# Antibody variants against a helix-and-loop site on NIF3

A proline, set between a histidine and a tyrosine in a loop just beyond a helix, was the landmark of this site. The target was NGG1p interacting factor NIF3 from Candidatus Gottesmanbacteria, possibly a single domain of it, and the binder was an antibody Fv. Every structure and binding outcome here was computed, and none was measured.

Target sequence: MYKFFVFCPRDEKIVEQIIHTASQAGAGTVGKYTHCAFITEGHGTWYPLPGAEPTIGKVRELSKEEEVRIEMECPKEKMQKVFEAVRKVHPYDKISIDAFSIERFE

Starting design: VH: QVQLQQSGPELVKPGASVKISCKASGYTSDFDIINWVKQRPGQGLEWIGRINLLHGKTNYSEKFKGKATLTADKSSSTAYMHLSSLTSVDSAVYFCARLVYDPDLDENQEYWGQGTSVTVSS VL: DILLTQSPAILSVSPGERVSLSCRASQSVGTSLHWYQQRTNGSPRPLIKYADELVSGIPSRFSGSGSGTDFTLNINSVESEDIADYFCQQEPGNASTFGAGTKLELK

A model of the two together, with the target as the first chain:
Amino acid sequence: MYKFFVFCPRDEKIVEQIIHTASQAGAGTVGKYTHCAFITEGHGTWYPLPGAEPTIGKVRELSKEEEVRIEMECPKEKMQKVFEAVRKVHPYDKISIDAFSIERFE
Amino acid sequence: QVQLQQSGPELVKPGASVKISCKASGYTSDFDIINWVKQRPGQGLEWIGRINLLHGKTNYSEKFKGKATLTADKSSSTAYMHLSSLTSVDSAVYFCARLVYDPDLDENQEYWGQGTSVTVSS
Amino acid sequence: DILLTQSPAILSVSPGERVSLSCRASQSVGTSLHWYQQRTNGSPRPLIKYADELVSGIPSRFSGSGSGTDFTLNINSVESEDIADYFCQQEPGNASTFGAGTKLELK
Repeated sequence: MYKFFVFCPRDEKIVEQIIHTASQAGAGTVGKYTHCAFITEGHGTWYPLPGAEPTIGKVRELSKEEEVRIEMECPKEKMQKVFEAVRKVHPYDKISIDAFSIERFE
Repeated sequence: QVQLQQSGPELVKPGASVKISCKASGYTSDFDIINWVKQRPGQGLEWIGRINLLHGKTNYSEKFKGKATLTADKSSSTAYMHLSSLTSVDSAVYFCARLVYDPDLDENQEYWGQGTSVTVSS
Repeated sequence: DILLTQSPAILSVSPGERVSLSCRASQSVGTSLHWYQQRTNGSPRPLIKYADELVSGIPSRFSGSGSGTDFTLNINSVESEDIADYFCQQEPGNASTFGAGTKLELK
């Protein structure tokens, strides 16, 4: 099992589409429940260096944006499919998803 | 039970523009993705680009940047592709394809329109 | 762009034969590879998604396999209605490409 996070704009419909898309790819299934996710509201910051092409913000300015962190889990063998599916629907042109192994206890 | 109806054939002169429509009937959702594909006579398929109906983000094949522009109108369930500055190499059949969540099957289904023929003649 | 090379370009078969169609990617696409059938004057028809997932309503004689760069579409026992062009498509990331296709025809 992997646990992973997806960051996105604070928009209810965008969050729903990402969770739905990830679920269709194999994430977020716990027993007989699908679309399982934990949602945290917050903000992200970044400072684009010269040569960056930021989707939001300007080169050499600290950016702060309201974001949502979506937490889901999936089988290890599904993680690549989940990442590709989420990337396809994500409003940002480039994203990365870091995943870490977990032990599931029930 | 989604059906996609595309606009009819276009016969145009070089340098003109066309706007092809792709209208869905039946169940659709805000989460649908629409792809556009080109096929010249007797040739294979070329991906043009896609539009995410939820937030309007588009992605284009490098070959079609500046040639194609994708838009959609959610209220009429219609997607559009605008092709500009047409030349003979743009003569082709153009397809739309829509990825729709089917809640009865709990899976996404991909539906294709019938194709729109565009002929550029001198 | 990722190049997809399909082979053979043309495959002649008799009804009942088992056939395999190849699709090779110029770089890894994971399992983000899909197969389509297109009959003469028809629209593309999805057959296999994500390398090996059979699309609902597609006959079980169709199957897919592979990951990374090498993919195969299998037709267990060819029927006359299977005469068509077959295309592979990859979608890892923000862009997509199709292979040039394999034409399946009767002997």

HC and LC mark the binder's heavy and light chains, numbered sequentially along each chain. Each variant was made from, and compared with, the best design so far, called the parent.

## 1. LC N94Q

LC N94Q was expected to leave affinity for the target intact. The asparagine in CDR-L3 had hydrogen-bonded to the backbone of target D93. The longer glutamine bonded to the backbone of target R87 instead, and LC S32 gained a hydrogen bond to target E84. The exchange appeared even, and the parent stayed.

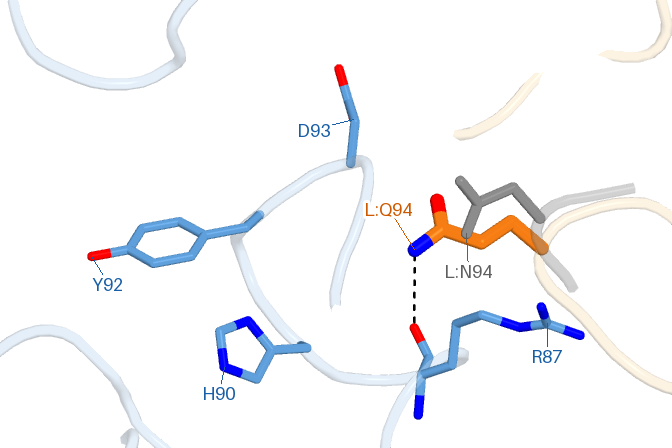
LC N94Q near target R87, H90, Y92 and D93, with the old side chain gray, the new one orange and the target's residues blue. The close-ups each come from a single predicted structure, whose polar contacts are dashed; only those that persist from model to model count as bonds in the text.

## 2. HC F31R + HC N108Q + LC G93T

Relative to the parent, HC F31R + HC N108Q + LC G93T reduced predicted binding. In CDR-H1, F31 had lain against target E16, Q17 and H20, whereas arginine kept only the backbone hydrogen bond to Q17. LC T93 lost glycine's backbone bond to target E84, though LC S32 gained a bond to that residue. HC Q108 remained peripheral. Losing the aromatic packing was a plausible cause, but was not isolated.

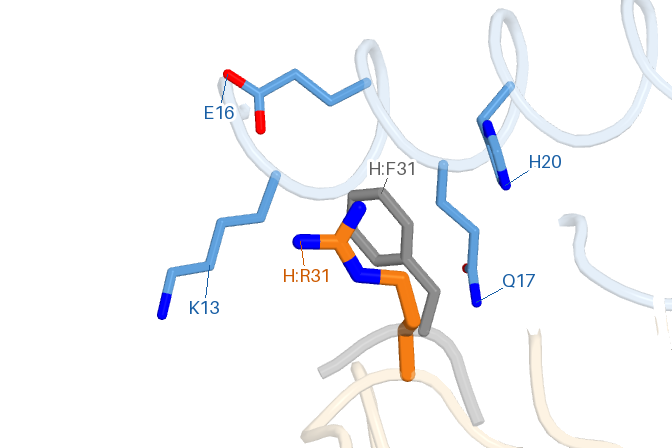
HC F31R beside target K13, E16, Q17 and H20.

## 3. HC K57V

In the modelled complex, HC K57V was predicted to bind less favorably than the parent. This CDR-H2 lysine had lain along target P91, hydrogen-bonded to the backbone of H90 and Y92, and formed a salt bridge with D93. Valine retained only the proline contact, and HC F31 also lost its bond to target Q17. The loop seemed to need lysine's reach and charged tip.

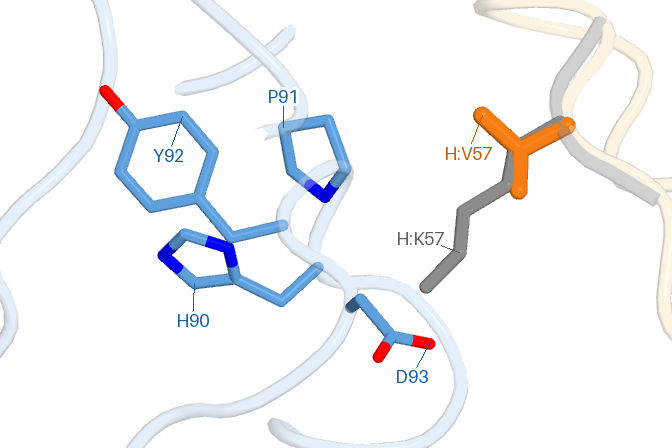
HC K57V at the target loop of H90, P91, Y92 and D93.

## 4. HC R50Q + LC S32K + LC E53A

After HC R50Q + LC S32K + LC E53A, the binder showed a large loss in predicted affinity, and no reliable pose emerged. In the parent, HC R50 rested against target K88, LC S32 grazed E84, and LC E53 formed a salt bridge with K81. Removing that acid while adding a lysine nearby may have worked against the target's basic helix, though the separate effects were unknown.

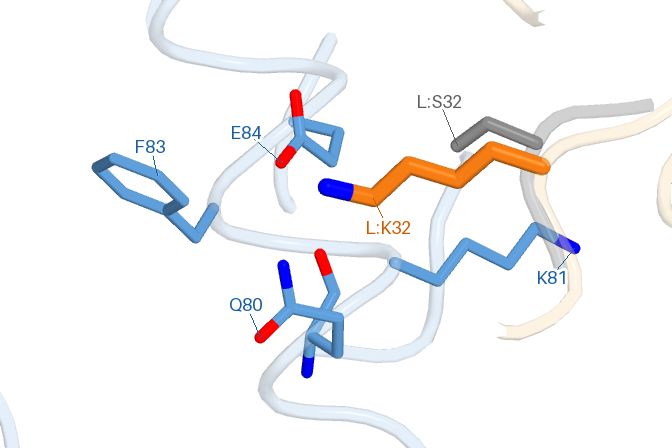
LC S32K, laid onto the parent's pose, near target Q80, K81, F83 and E84.

## 5. HC I33A + HC E107T

HC I33A + HC E107T was predicted to be as good a binder as the parent, which was retained. I33 had only brushed target Q17 and V89, and alanine made no lasting contact. Position 107 stayed at the fringe of target Q24, while HC N108 gained a hydrogen bond to that glutamine. Neither original side chain appeared to contribute much.

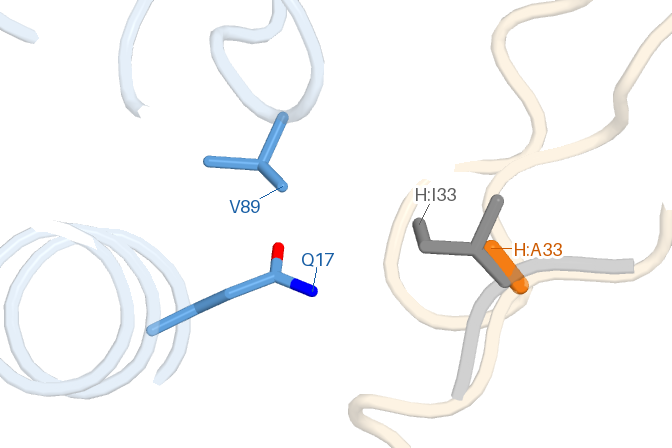
HC I33A near target Q17 and V89.

## 6. HC I33Y + HC R50G + HC L54M

The computed effect of HC I33Y + HC R50G + HC L54M on affinity was strongly detrimental, and the binding mode became uncertain. L54 had nestled against target K13, I14 and Q17, with HC R50 against K88 and HC I33 near V89. Tyrosine might have crowded the interface, glycine left a gap, or methionine fitted less snugly than leucine. The variant could not distinguish these possibilities.

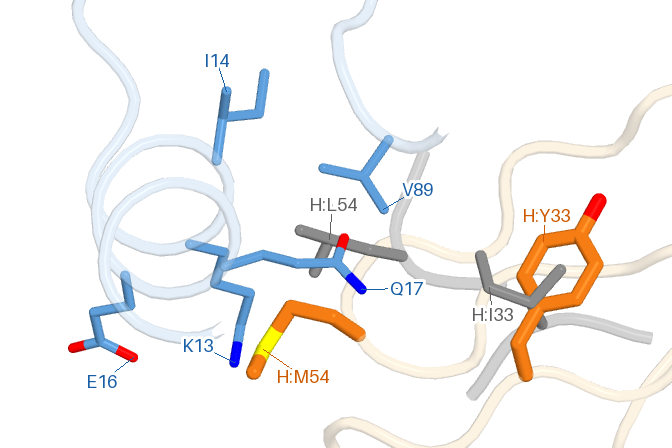
HC L54M and HC I33Y with target K13, I14, E16, Q17 and V89.

## 7. HC F31N + HC L54E + LC Y50K

HC F31N + HC L54E + LC Y50K was expected to lower affinity sharply, and the complex could not be modelled with confidence. HC F31 and L54 had covered the target helix from K13 to H20, and LC Y50 had lain against target K81. All became polar or charged, which probably sacrificed nonpolar packing and set a lysine against a lysine.

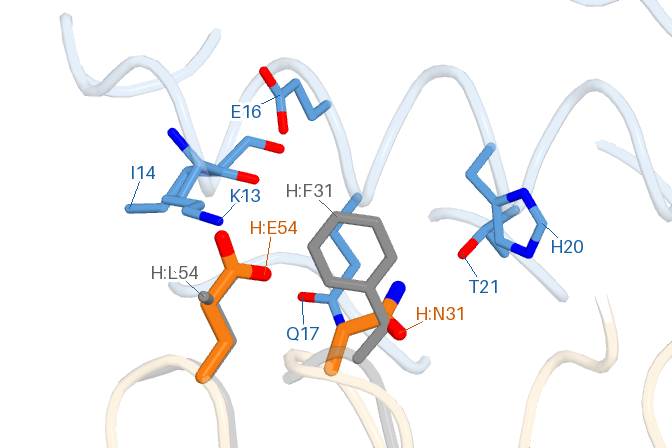
HC F31N and HC L54E, laid onto the parent's pose, along target K13, I14, E16, Q17, H20 and T21.

## 8. HC N52Q + HC K57F + LC E91W

HC N52Q + HC K57F + LC E91W greatly reduced predicted binding and left no trustworthy pose. HC N52 had linked target Q17 and the V89 backbone through hydrogen bonds. HC K57 and LC E91 had formed salt bridges with target D93 and K88, respectively. Aromatic rings could replace neither charge, and the longer amide may have overshot its partners, but no single cause was established.

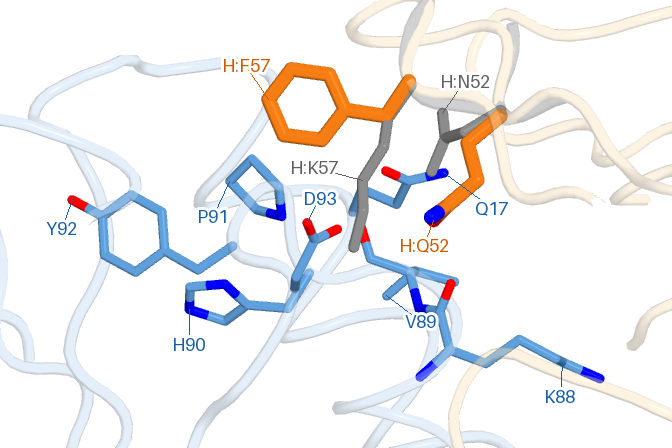
HC K57F and HC N52Q, laid onto the parent's pose, near target Q17 and K88 through D93.

## 9. HC D30G + HC N108A

HC D30G + HC N108A was predicted to bind less favorably than the parent, and it had no dependable placement on the target. D30 had formed a salt bridge with target K13, whereas HC N108 had only skimmed target H20 and Q24. Removal of the acid was therefore the likelier explanation, although it was not tested alone.

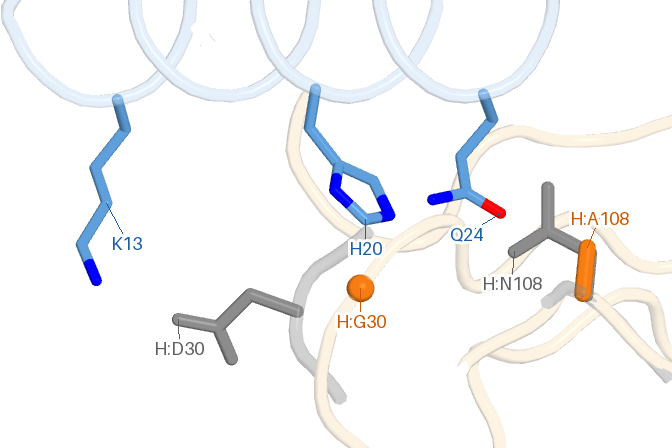
HC D30G and HC N108A, laid onto the parent's pose, with target K13, H20 and Q24.

## 10. HC D106S + LC G93A

After HC D106S + LC G93A, predicted affinity remained on a par with the parent, so neither substitution was kept. HC S106 still hydrogen-bonded to target Q24, now through a backbone contact. LC A93 gave up glycine's bond to target E84 and leaned against R87. Small side chains seemed tolerable at both positions.

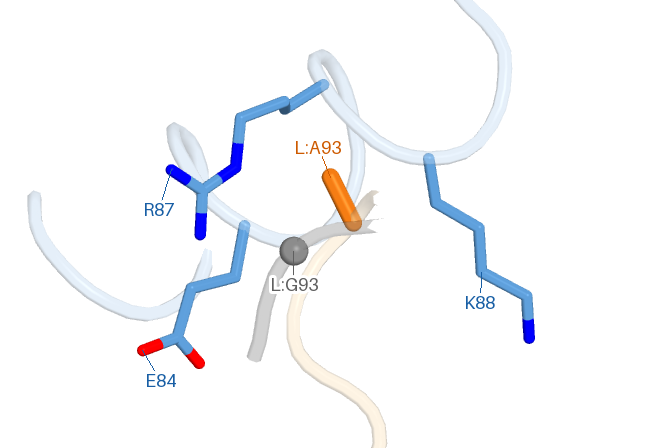
LC G93A beside target E84, R87 and K88.

## 11. LC G93P

LC G93P was a worse binder than the parent in the prediction. Proline pressed against target E84 and R87, but the backbone bond to E84 disappeared. So did the bond from LC N94 to target D93 and the contact of HC Y101 with target Q24. Since the alanine variant had lost the E84 bond without penalty, proline's rigid ring may have cost more by disturbing the surrounding fit.

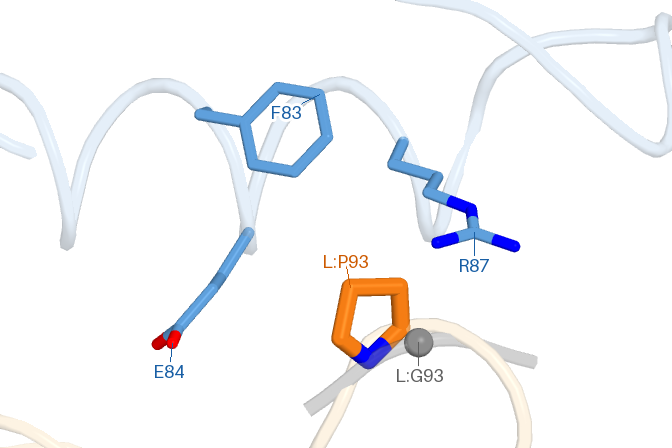
LC G93P beside target F83, E84 and R87.

## 12. HC F31Y + HC D106N + LC P92V

The expected effect of HC F31Y + HC D106N + LC P92V on affinity was detrimental. Tyrosine preserved the contacts with target Q17 and H20 but lost E16. HC N106 made a backbone hydrogen bond with target Q24, LC V92 stayed marginal, and HC I33 gained contact with target K88. These modest shifts did not clearly explain the decline.

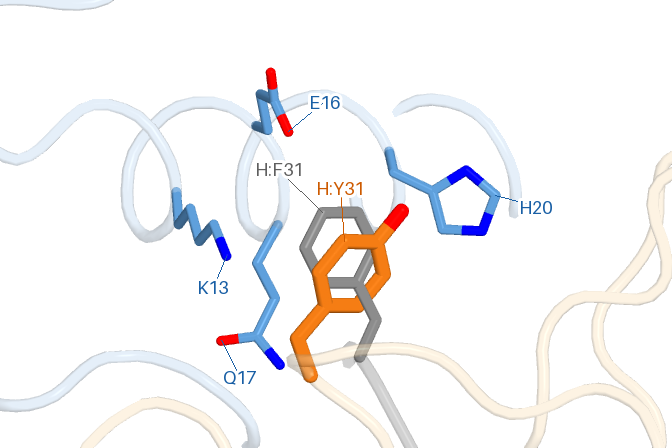
HC F31Y against target K13, E16, Q17 and H20.

## 13. HC H55E

HC H55E was expected to lower affinity, and its pose was unresolved. The CDR-H2 histidine had fitted against target I14 and P91 while hydrogen-bonding to the V89 backbone. Glutamate offered no ring for those nonpolar surfaces and normally cannot donate a hydrogen bond, so it was probably mismatched on both grounds.

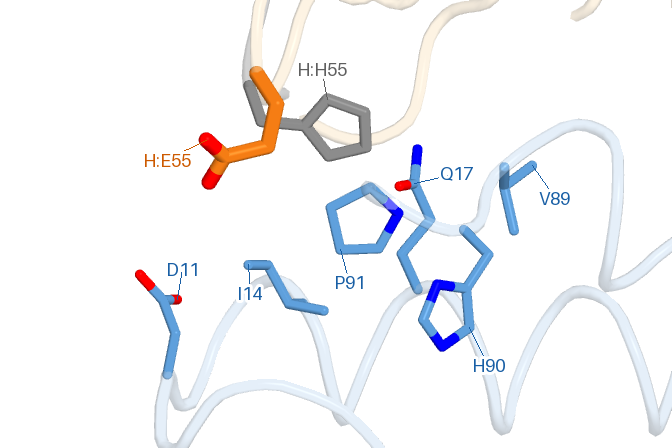
HC H55E among target D11, I14, Q17, V89, H90 and P91.

## 14. HC Y101M

HC Y101M improved predicted binding and became the parent. In CDR-H3, tyrosine had lain against target H20 and Q24, while methionine kept H20 and reached V89. HC F31 gained contact with target K13, HC N108 bonded to H20, and the bond from HC D106 to Q24 became a backbone contact. A flexible, nonpolar side chain apparently fitted between the helices better than the ring had.

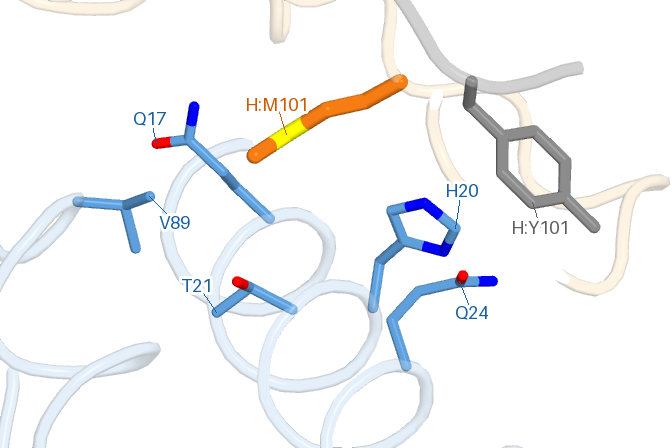
HC Y101M among target Q17, H20, T21, Q24 and V89.

## 15. HC P103L

In the modelled complex, HC P103L was predicted to bind as favorably as the parent, and it was not carried forward. Proline had been at the edge of target H20 and H35, and leucine settled against H20. HC D102 gained a backbone bond to H20, while HC N108 switched its bond from H20 to Q24. The rearrangement brought no evident net benefit.

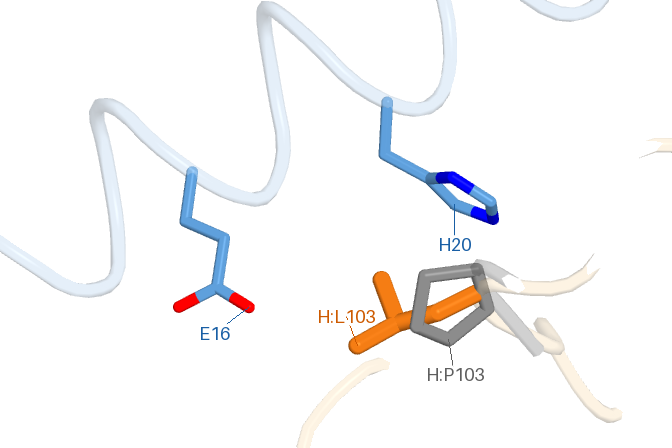
HC P103L near target E16 and H20.

## 16. HC D102N + LC T31V + LC S32I

After HC D102N + LC T31V + LC S32I, the binder showed a predicted gain in affinity, and this variant became the parent. The small polar CDR-L1 residues had scarcely reached the target. Now LC V31 lay against target K81, LC I32 covered Q80, K81 and E84, and LC V29 and V31 made backbone hydrogen bonds with Q80. HC N102 remained marginal at target H20, while contacts of HC F31 with K13 and LC P92 with E84 lapsed. Packing against the carbon stems of polar target side chains was the likely source of the gain, though no substitution was isolated.

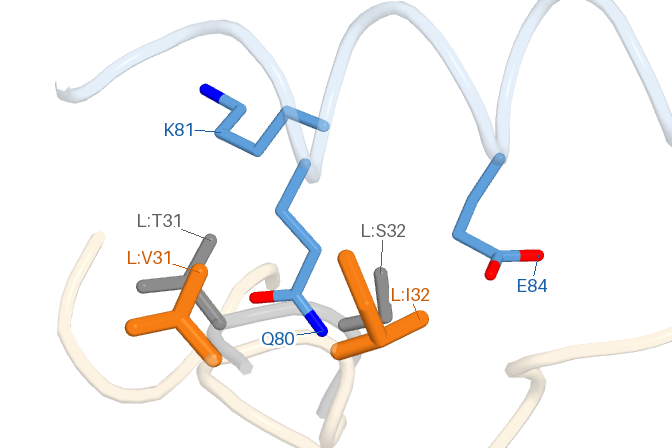
LC S32I and LC T31V against target Q80, K81 and E84.

## 17. HC D106N + HC E107I

HC D106N + HC E107I was predicted to be a better binder than the parent and was adopted. By this stage both acids only grazed target Q24. HC N106 hydrogen-bonded to Q24, and HC I107 made a backbone bond with target H20. HC F31 regained target K13 and HC P103 met E16, although HC D104 also came close to that like charge. HC M101 lost target T21 and V89, and HC N108 lost its H20 bond. A less acidic loop may have settled better here, but D106N had also appeared in the unfavorable variant 12 and could not be credited alone.

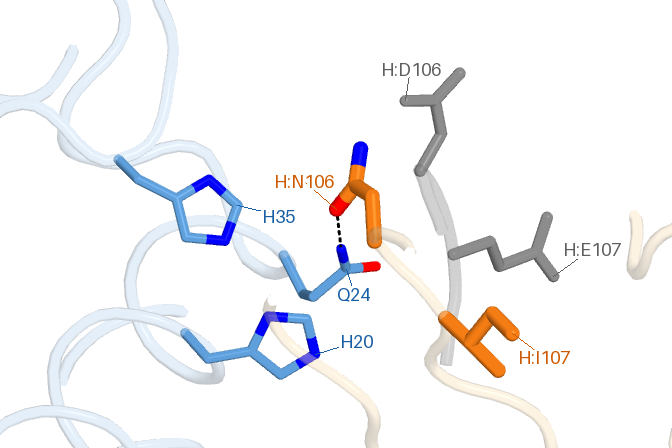
HC D106N and HC E107I near target H20, Q24 and H35, with the parent laid onto the new pose.

## The best design and what the target favored

Variant 17 was the best overall, carrying HC Y101M + HC D102N + HC D106N + HC E107I + LC T31V + LC S32I. Its predicted binding was far better than that of the start, and its modelled interface was moderately confident.

Final design: VH: QVQLQQSGPELVKPGASVKISCKASGYTSDFDIINWVKQRPGQGLEWIGRINLLHGKTNYSEKFKGKATLTADKSSSTAYMHLSSLTSVDSAVYFCARLVMNPDLNINQEYWGQGTSVTVSS VL: DILLTQSPAILSVSPGERVSLSCRASQSVGVILHWYQQRTNGSPRPLIKYADELVSGIPSRFSGSGSGTDFTLNINSVESEDIADYFCQQEPGNASTFGAGTKLELK

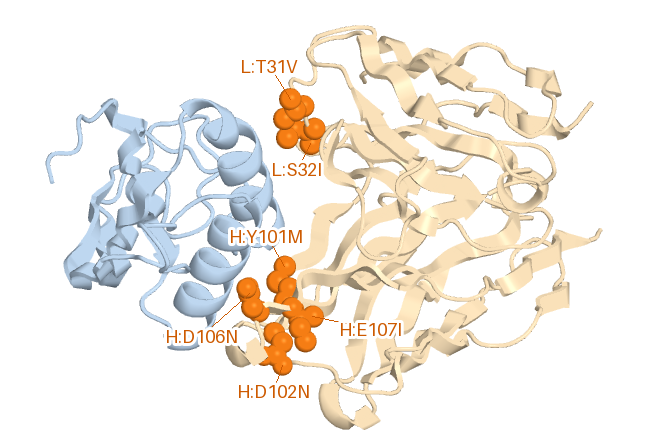
The whole final complex, with the target pale blue, the binder pale orange and side chains that differ from the start shown as orange spheres.

The predictions favored a long, positive side chain at HC 57 for target D93, and a hydrogen-bonding ring at HC 55 for I14, P91 and the V89 backbone. Single substitutions supported both. Combined variants suggested, less directly, keeping HC F31 and L54 against the K13–H20 helix, HC N52 between Q17 and V89, HC R50 against K88 and LC Y50 against K81. They likewise favored acids at HC 30, LC 53 and LC 91, opposite target K13, K81 and K88.

The predicted gains came with methionine at HC 101 beside target H20, branched nonpolar residues at LC 31 and 32 against Q80, K81 and E84, and a less acidic CDR-H3 that hydrogen-bonded to H20 and Q24. The models argued against proline at LC 93, an acid at HC 55, stripping away salt bridges, and replacing the helix-covering nonpolar residues with polar or charged ones.